Q: A tryptophan sits in a loop of this Dabb family protein from a Saprospiraceae bacterium, beside the strand and helices that an 80-residue minibinder is modelled against.

The target is: MNRRLFNSLGFTSLLAPMTGFNISLESKDPKQMKDIFIHHVFVWLKNPESESDLSQLIEGLQGLTKIKSIKSYHLGVPAATKRDVIDATYAVSWLTIFANSADEQAYQIDQIHLDFIKNYKHLWSKIVVYDSIDHE

The starting binder is: QQQAANANRFEIEVDDDDDDDDYALIMYFMYQYRRLQAQLAALEQEEDEDNKERSKIEIKMLKKMLKKMEKIIEELEQQQ

Co-folded model of the target and the binder:
């Protein structure tokens, strides 16, 4: 729909209520995240059955959110999904989003991150990291 | 191509031995150090005059981060 329908003088309601409101509601299409650097870490615990160790790991990861270079984050656990292609053996999924590679590198050397590693590294048995950028 | 994909994935597996924990961290920060070196090299190759001033600021920042990485690696090695 073009905007010329709203250029007519002396009215705004004939086209504005439905087209303007419906345009906002029809923005249900997923929004693409672009111009970001994704740092995604999966952590396995030495003691996977220890709820105390899981709680400590989560507490430590929550402390990382104070690092200013993080644009956004998600802290998760395995979903209750079962398929052959799903690896649900990890304890925690730590997803961080940065504006660029340099911001992620600043996160890596931030004292908060170094203290996290020092204080919590005894909890994990395995870490897998996936770093990704826009495909274009 | 496959080399670039492998460089974007890093796996650390830790036994109960404390020496293995420090070794894995050293390898991880050496990986990060190499990433910074590659970025610095790419920025130093910039030929566009308009981009050179912006690159100077980024180069200075990356050099500071490299020095921080070197200290982190050195401290981890001394704990071995």
């Amino acid at each position: 729909m073009n905007r010329r329908l709203f250029n007519s003088l002396g009215f705004t309601s004939l086209l504005a209520p439905m087209t303007g409101f419906n345009i906002s509601l029809e923005s249900k299409d997923p929004k693409q995240m672009k111009d970001i650097f994704i740092h995604h870490v999966f952590v396995w615990l030495k003691n996977p059955e220890s709820e105390s160790d899981l709680s400590q790991l989560i507490e430590g990861l929550q402390g990382l959110t104070k690092i200013k270079s993080i644009k956004s984050y998600h802290l998760g656990v395995p979903a209750a999904t079962k398929r052959d292609v799903i690896d649900a053996t990890y304890a925690v999924s730590w997803l961080t989003i940065f504006a660029n590679s340099a911001d992620e590198q600043a996160y890596q050397i931030d004292q908060i991150h170094l203290d996290f590693i020092k204080n919590y590294k005894h909890l994990w048995s395995k870490i897998v990291v996936y770093d990704s950028i826009d495909h274009e | 191509q496959q080399q670039a994909a492998n460089a974007n994935r890093f796996e650390i597996e830790v036994d109960d031995d404390d020496d293995d924990d420090d070794y894995a961290l050293i390898m991880y920060f050496m990986y990060q150090y190499r990433r910074l070196q590659a970025q610095l090299a790419a920025l130093e190759q910039e030929e566009d005059e308009d981009n050179k001033e912006r690159s100077k600021i980024e180069i200075k920042m990356l050099k500071k981060m490299l020095k921080k990485m070197e200290k982190i690696i050195e401290e981890l090695e001394q704990q071995q």

How do they meet?

A: The binder's first strand pairs with the target's strand from Ser125 to Asp131, while two binder helices cover the target's helical face from Ser101 to Lys121. Every structure and effect on binding here comes from computation, not experiment. Each design alters the parent sequence, meaning the best so far.

Q: Does Q32K improve recognition of the target?

A: No, predicted recognition worsens. Gln32, in the binder's first helix, rests against target Gln108. With lysine there is no reliable model of the complex, so the cause is unclear.

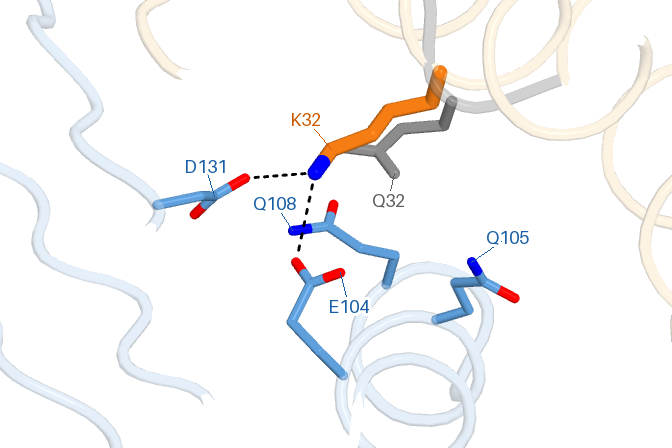
Q32K, with the old side chain gray, the new one orange, and target Glu104, Gln105, Gln108 and Asp131 blue. These views use one predicted model apiece and draw its polar contacts as dashes; some don't hold up in repeat predictions, and the text doesn't count them.

Q: Tell me whether E13R+Q39L gains or loses affinity.

A: Neither; predicted affinity is about the same. On the binder's strand, Arg13 presses against the like-charged target Lys126, which loses its salt bridge to binder Glu11. In the first helix, Leu39 gives up a hydrogen bond to target Gln105. The contacts don't explain why this costs so little.

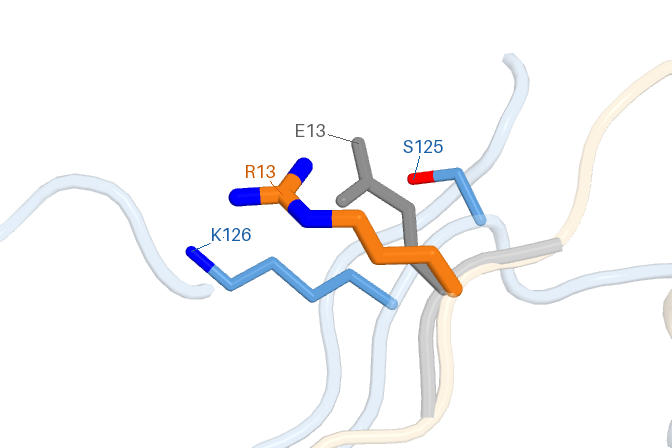
E13R with target Ser125 and Lys126.

Q: Describe how Q39E+K68I binds compared with the parent sequence.

A: It is predicted to bind about as well. Binder position 39 moves its hydrogen bond from target Gln105 to Ser101, and Ile68, in the second helix, lies against target Ile109 as the lysine does.

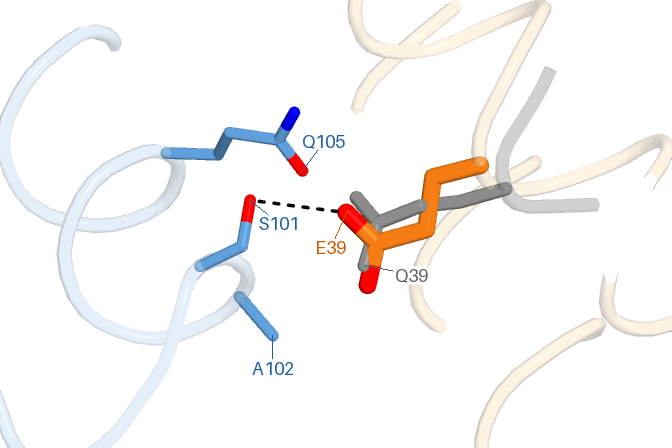
Q39E with target Ser101, Ala102 and Gln105.

Q: Does Y28F confer better recognition?

A: No, computed recognition worsens. Tyr28, in the binder's first helix, leans on target Gln108 and hydrogen bonds to it. Losing the hydroxyl probably matters, though the variant has no dependable structure to confirm that.

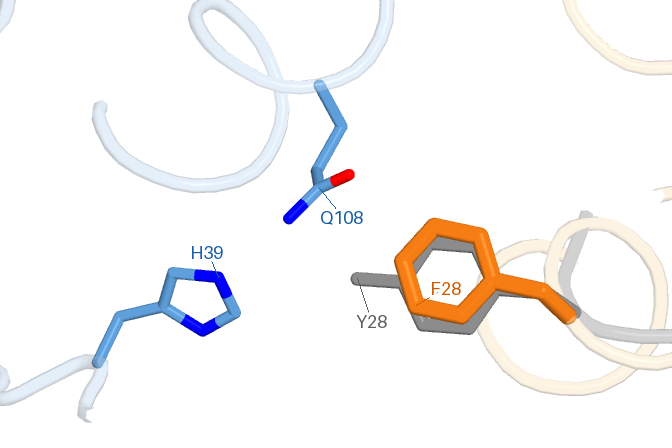
Y28F with target His39 and Gln108.

Q: Does K68N gain or lose affinity?

A: It loses predicted affinity, and its placement is uncertain. Lysine and isoleucine both reach target Ile109 from here, so asparagine may offer too little nonpolar surface.

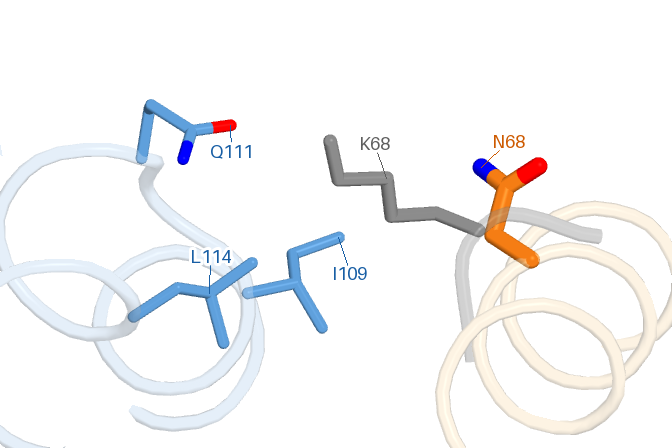
K68N with target Ile109, Gln111 and Leu114.

Q: How does F10R+L36Y bind relative to the parent sequence?

A: More weakly, by prediction. Binder Phe10 pairs through its backbone with target Val129, and Leu36, in the first helix, sits against target Gln105. No trustworthy complex emerges, and neither substitution can be blamed alone.

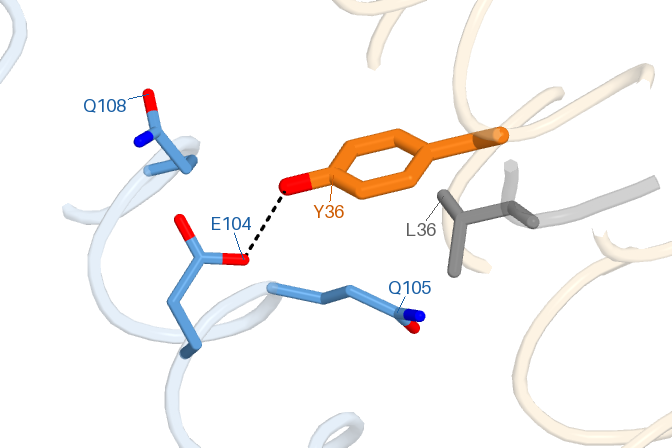
L36Y with target Glu104, Gln105 and Gln108.

Q: Does N8G+V14F improve recognition?

A: Yes, predicted recognition improves, and this becomes the parent sequence. Gly8, in a binder loop, keeps the backbone bond to target Asp131. On the strand, Phe14 keeps valine's contacts with target Ser125 and also reaches Trp124 and Ile127. The larger ring plausibly suits that nonpolar patch, although this design doesn't separate the two substitutions.

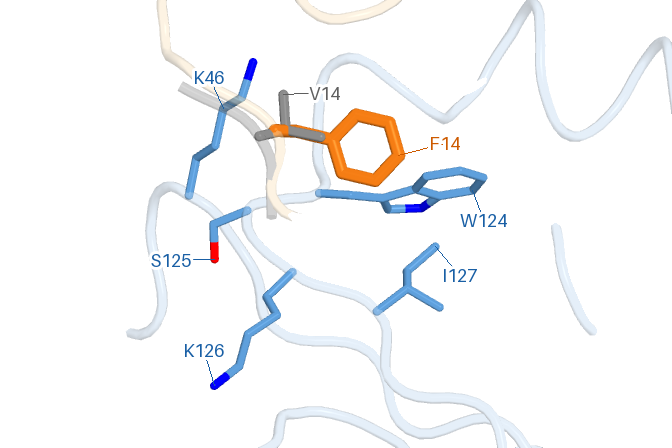
V14F with target Lys46, Trp124, Ser125, Lys126 and Ile127.

Q: Tell me whether D22L+Y31W gains or loses affinity.

A: It gains predicted affinity, and both first-helix substitutions carry forward. The contacts don't explain it: Leu22 forfeits a salt bridge to target Lys121, and Trp31, like the tyrosine, only grazes target Asp131.

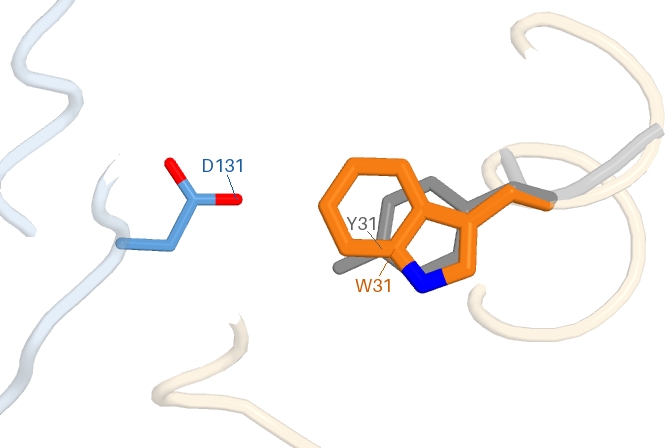
Y31W with target Asp131.

Q: Describe how E13Q+L62N compares with the parent sequence.

A: Its modelled binding is much the same, so neither is kept. Binder Gln13 lies against target Lys126 as glutamate does, while second-helix Asn62 loses a faint contact with target Ala102. Elsewhere, binder Gln39 gains a hydrogen bond to target Gln105, but binder Met65 leaves that residue and Glu11 loses its salt bridge.

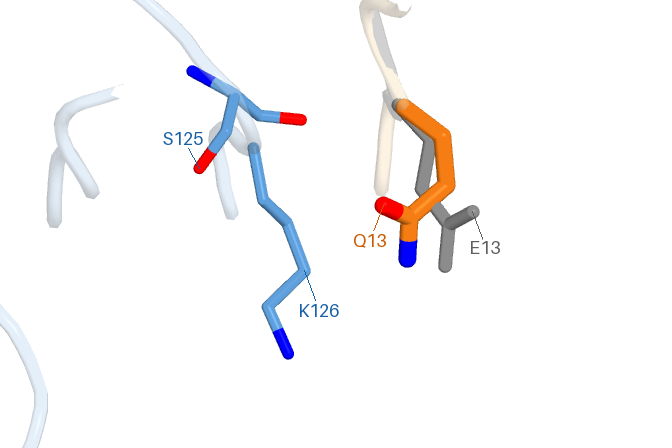
E13Q with target Ser125 and Lys126.

Q: Does F14T+Q39L confer improved recognition?

A: No, predicted recognition worsens. Binder Thr14 retains the backbone bond but loses the ring's packing against target Trp124, Ser125 and Ile127. Binder Leu39 touches target Ser101 instead of hydrogen bonding to it, and binder Asp15 loses its bond to target Lys46. Since Q39L is tolerated in an earlier pair, the missing ring is the likelier cause.

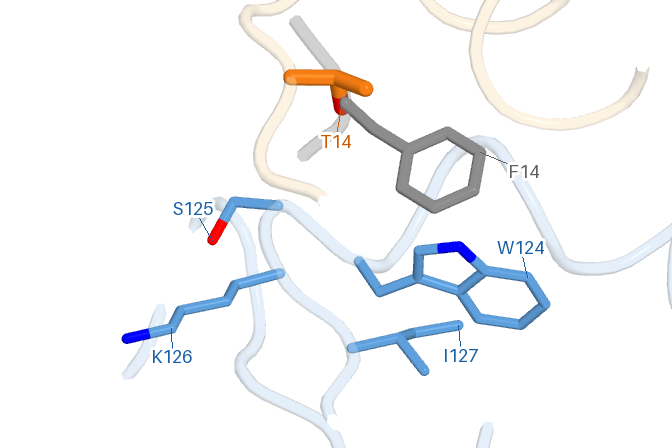
F14T with target Trp124, Ser125, Lys126 and Ile127.

Q: On the current parent sequence, does Q32K gain or lose affinity?

A: It gains predicted affinity and is kept. Binder Lys32 still rests on target Gln108 and adds salt bridges to target Glu104 and Asp131. Binder Arg35 shifts from target Ser101 and Glu104 toward Asp131, and binder Trp31 meets target Val129. Positive charge suits this acidic pair, yet the same substitution hurts the starting binder, so its benefit apparently depends on one or more substitutions adopted since.

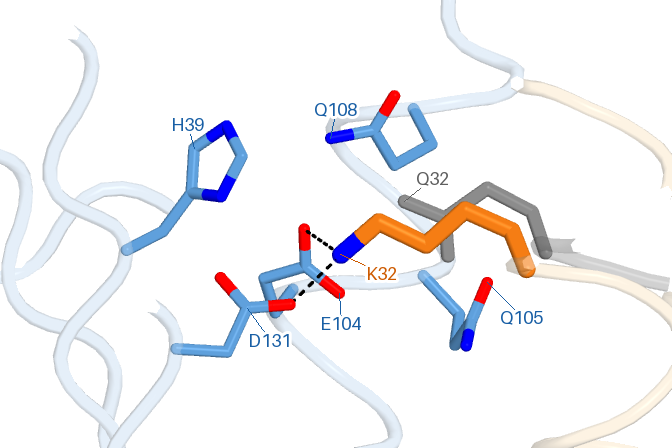
Q32K with target His39, Glu104, Gln105, Gln108 and Asp131.

Q: How does L25S bind compared with the parent sequence?

A: Far more weakly, the prediction says, with no settled arrangement on the target. Leu25, in the binder's first helix, covers target Ile117 and Lys121. Small, polar serine probably cannot replace that hydrophobic contact.

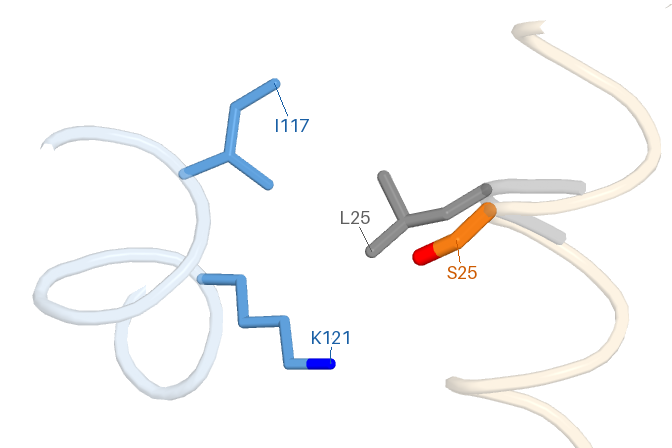
L25S with target Ile117 and Lys121.

Q: Does F10W+E11H improve recognition?

A: No, computed recognition is far worse. In the parent's strand, Phe10 pairs with target Val129, while Glu11 touches target Val128 and forms a salt bridge with Lys126. Added bulk or lost charge could be responsible, but the variant can't be placed reliably, and other designs lose that bridge at little cost.

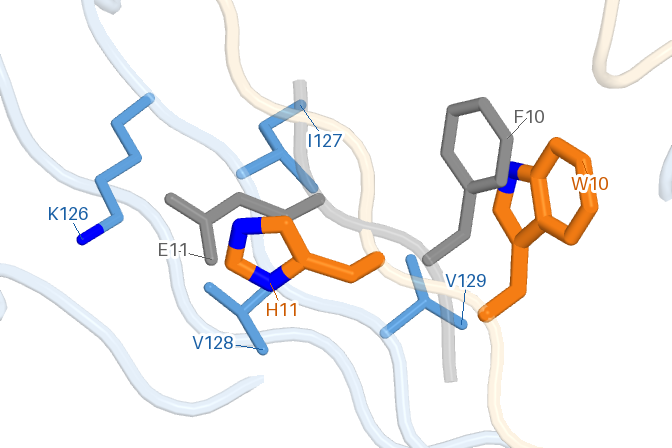
F10W+E11H with target Lys126, Ile127, Val128 and Val129.

Q: Tell me whether I12M+K68R gains or loses affinity.

A: It gains predicted affinity and becomes the parent sequence. On the binder's strand, Met12 keeps the backbone bond to target Ile127 and adds side-chain packing there. Binder Arg68 stays against target Ile109, hydrogen bonding to Gln111 where lysine bonds to the Ile109 backbone. The longer reach of either side chain may help.

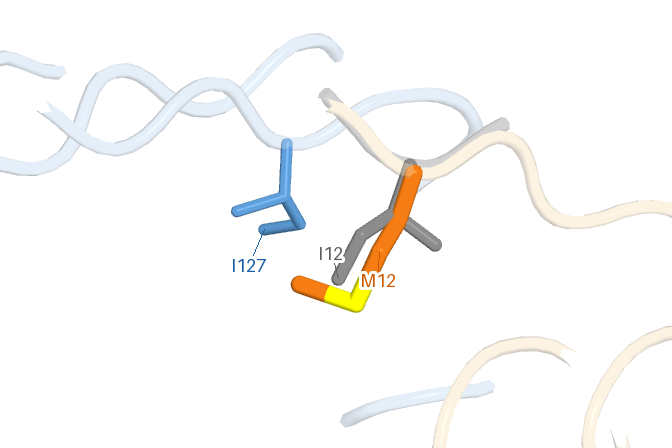
I12M with target Ile127.

Q: Describe how R9H+D15S binds relative to the parent sequence.

A: It is expected to bind more weakly. On the binder's strand, His9 still touches target Tyr130 but lacks arginine's hydrogen bond to it and its contact with target Val128. Ser15, in a binder loop, preserves the backbone hydrogen bond to target Lys46, which points toward position 9. Binder Arg68 also loses its bond to target Gln111.

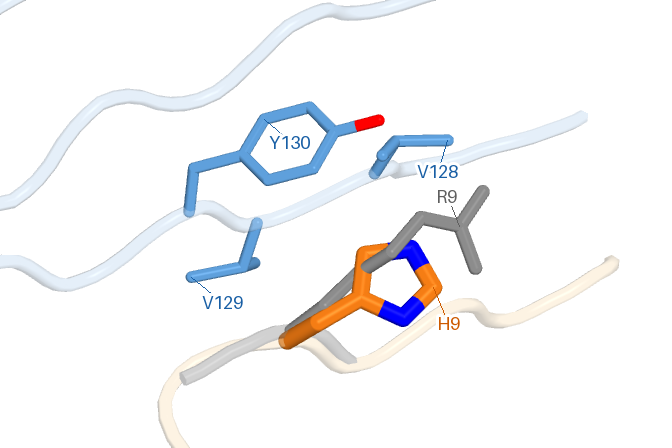
R9H with target Val128, Val129 and Tyr130.

Q: Does F14Y confer better recognition?

A: No, predicted recognition falls sharply. Binder Phe14 nestles against target Trp124, Ser125 and Ile127, where an added hydroxyl may lack room or a bonding partner. That is an inference, since the variant yields no credible complex.

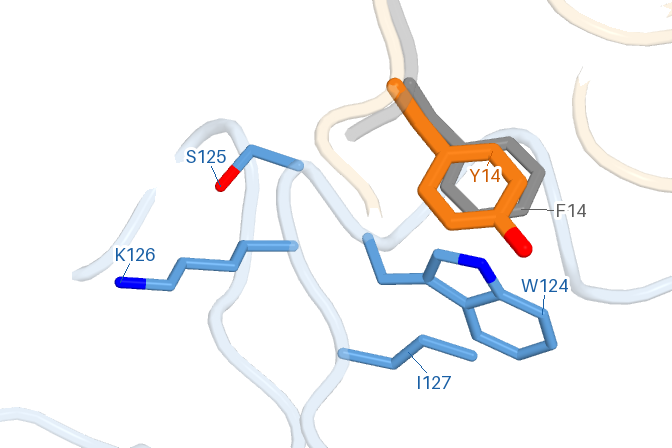
F14Y with target Trp124, Ser125, Lys126 and Ile127.

Q: Does R9H+M61K gain or lose affinity?

A: It loses a great deal of predicted affinity. Binder His9 again retains only its packing against target Tyr130. Lys61, in the second helix, merely brushes target Ala102, as methionine does. Both R9H designs fare worse, suggesting arginine matters, but the contacts don't explain the larger drop here.

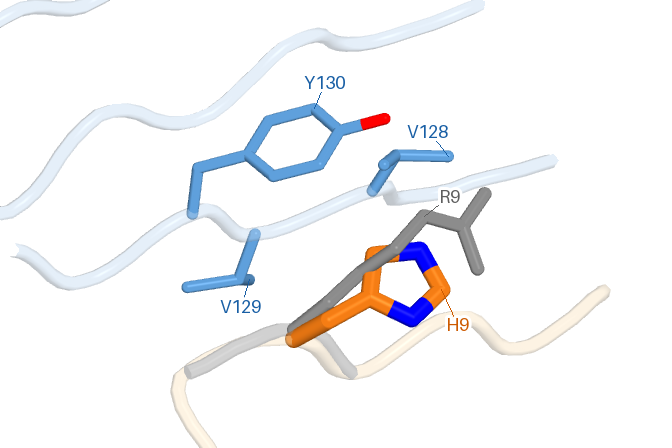
R9H with target Val128, Val129 and Tyr130.

Q: How does D17S+D18E compare with the parent sequence?

A: It is predicted to bind about equally, so the parent stays. Binder loop position 17 has no lasting target contact either way. Glu18, in the first helix, gains a salt bridge to target Lys121, and binder Lys32 adds a backbone hydrogen bond to target Gln105. Water may compete with such polar contacts, limiting their value.

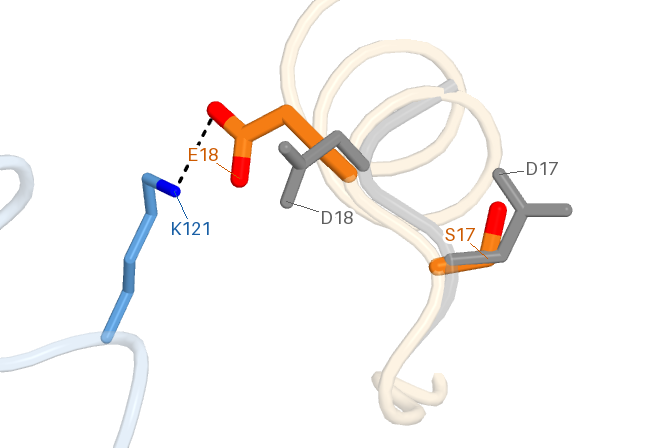
D17S+D18E with target Lys121.

Q: Which design is best overall?

A: The one carrying N8G+I12M+V14F+D22L+Y31W+Q32K+K68R. It is predicted to bind far better than the start, with a confidently modelled interface.

Its sequence is: QQQAANAGRFEMEFDDDDDDDLYALIMYFMWKYRRLQAQLAALEQEEDEDNKERSKIEIKMLKKMLKRMEKIIEELEQQQ

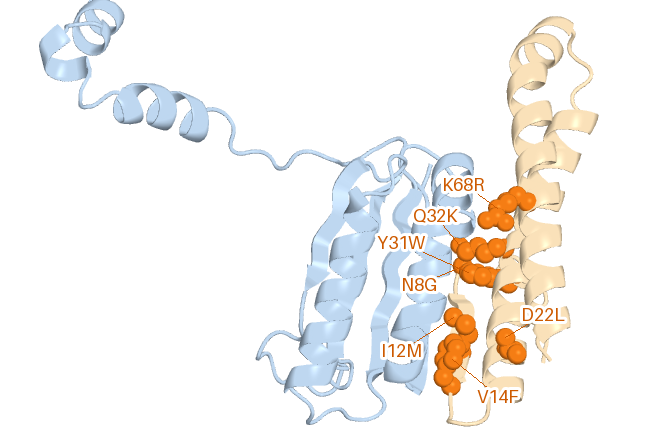
The whole final complex, with the target pale blue, the binder pale orange and side chains that differ from the start as orange spheres.

Q: What does this target want from a binder?

A: The predictions favor backbone pairing with the target's strand through binder positions 8, 10, 12 and 14. Along that stretch they favor phenylalanine at 14 against target Trp124 and Ile127, arginine at 9 against target Tyr130, and possibly methionine at 12, with Phe10 and Glu11 retained.

On the binder's helices, they favor hydrophobic Leu25 against target Ile117, Tyr28 with its hydroxyl toward target Gln108, and a side chain with nonpolar length, such as arginine, at 68 over target Ile109. Binder Phe29, Met65, Met69 and Ile72 add nonpolar cover, though no design varies them. Lysine at 32 suits target Glu104 and Asp131, but only in the later background.

The predictions disfavor tyrosine and probably threonine at 14, serine at 25, phenylalanine at 28, asparagine at 68 and probably histidine at 9. Binder positions 13 and 39 look tolerant, and a salt bridge to target Lys121 appears dispensable.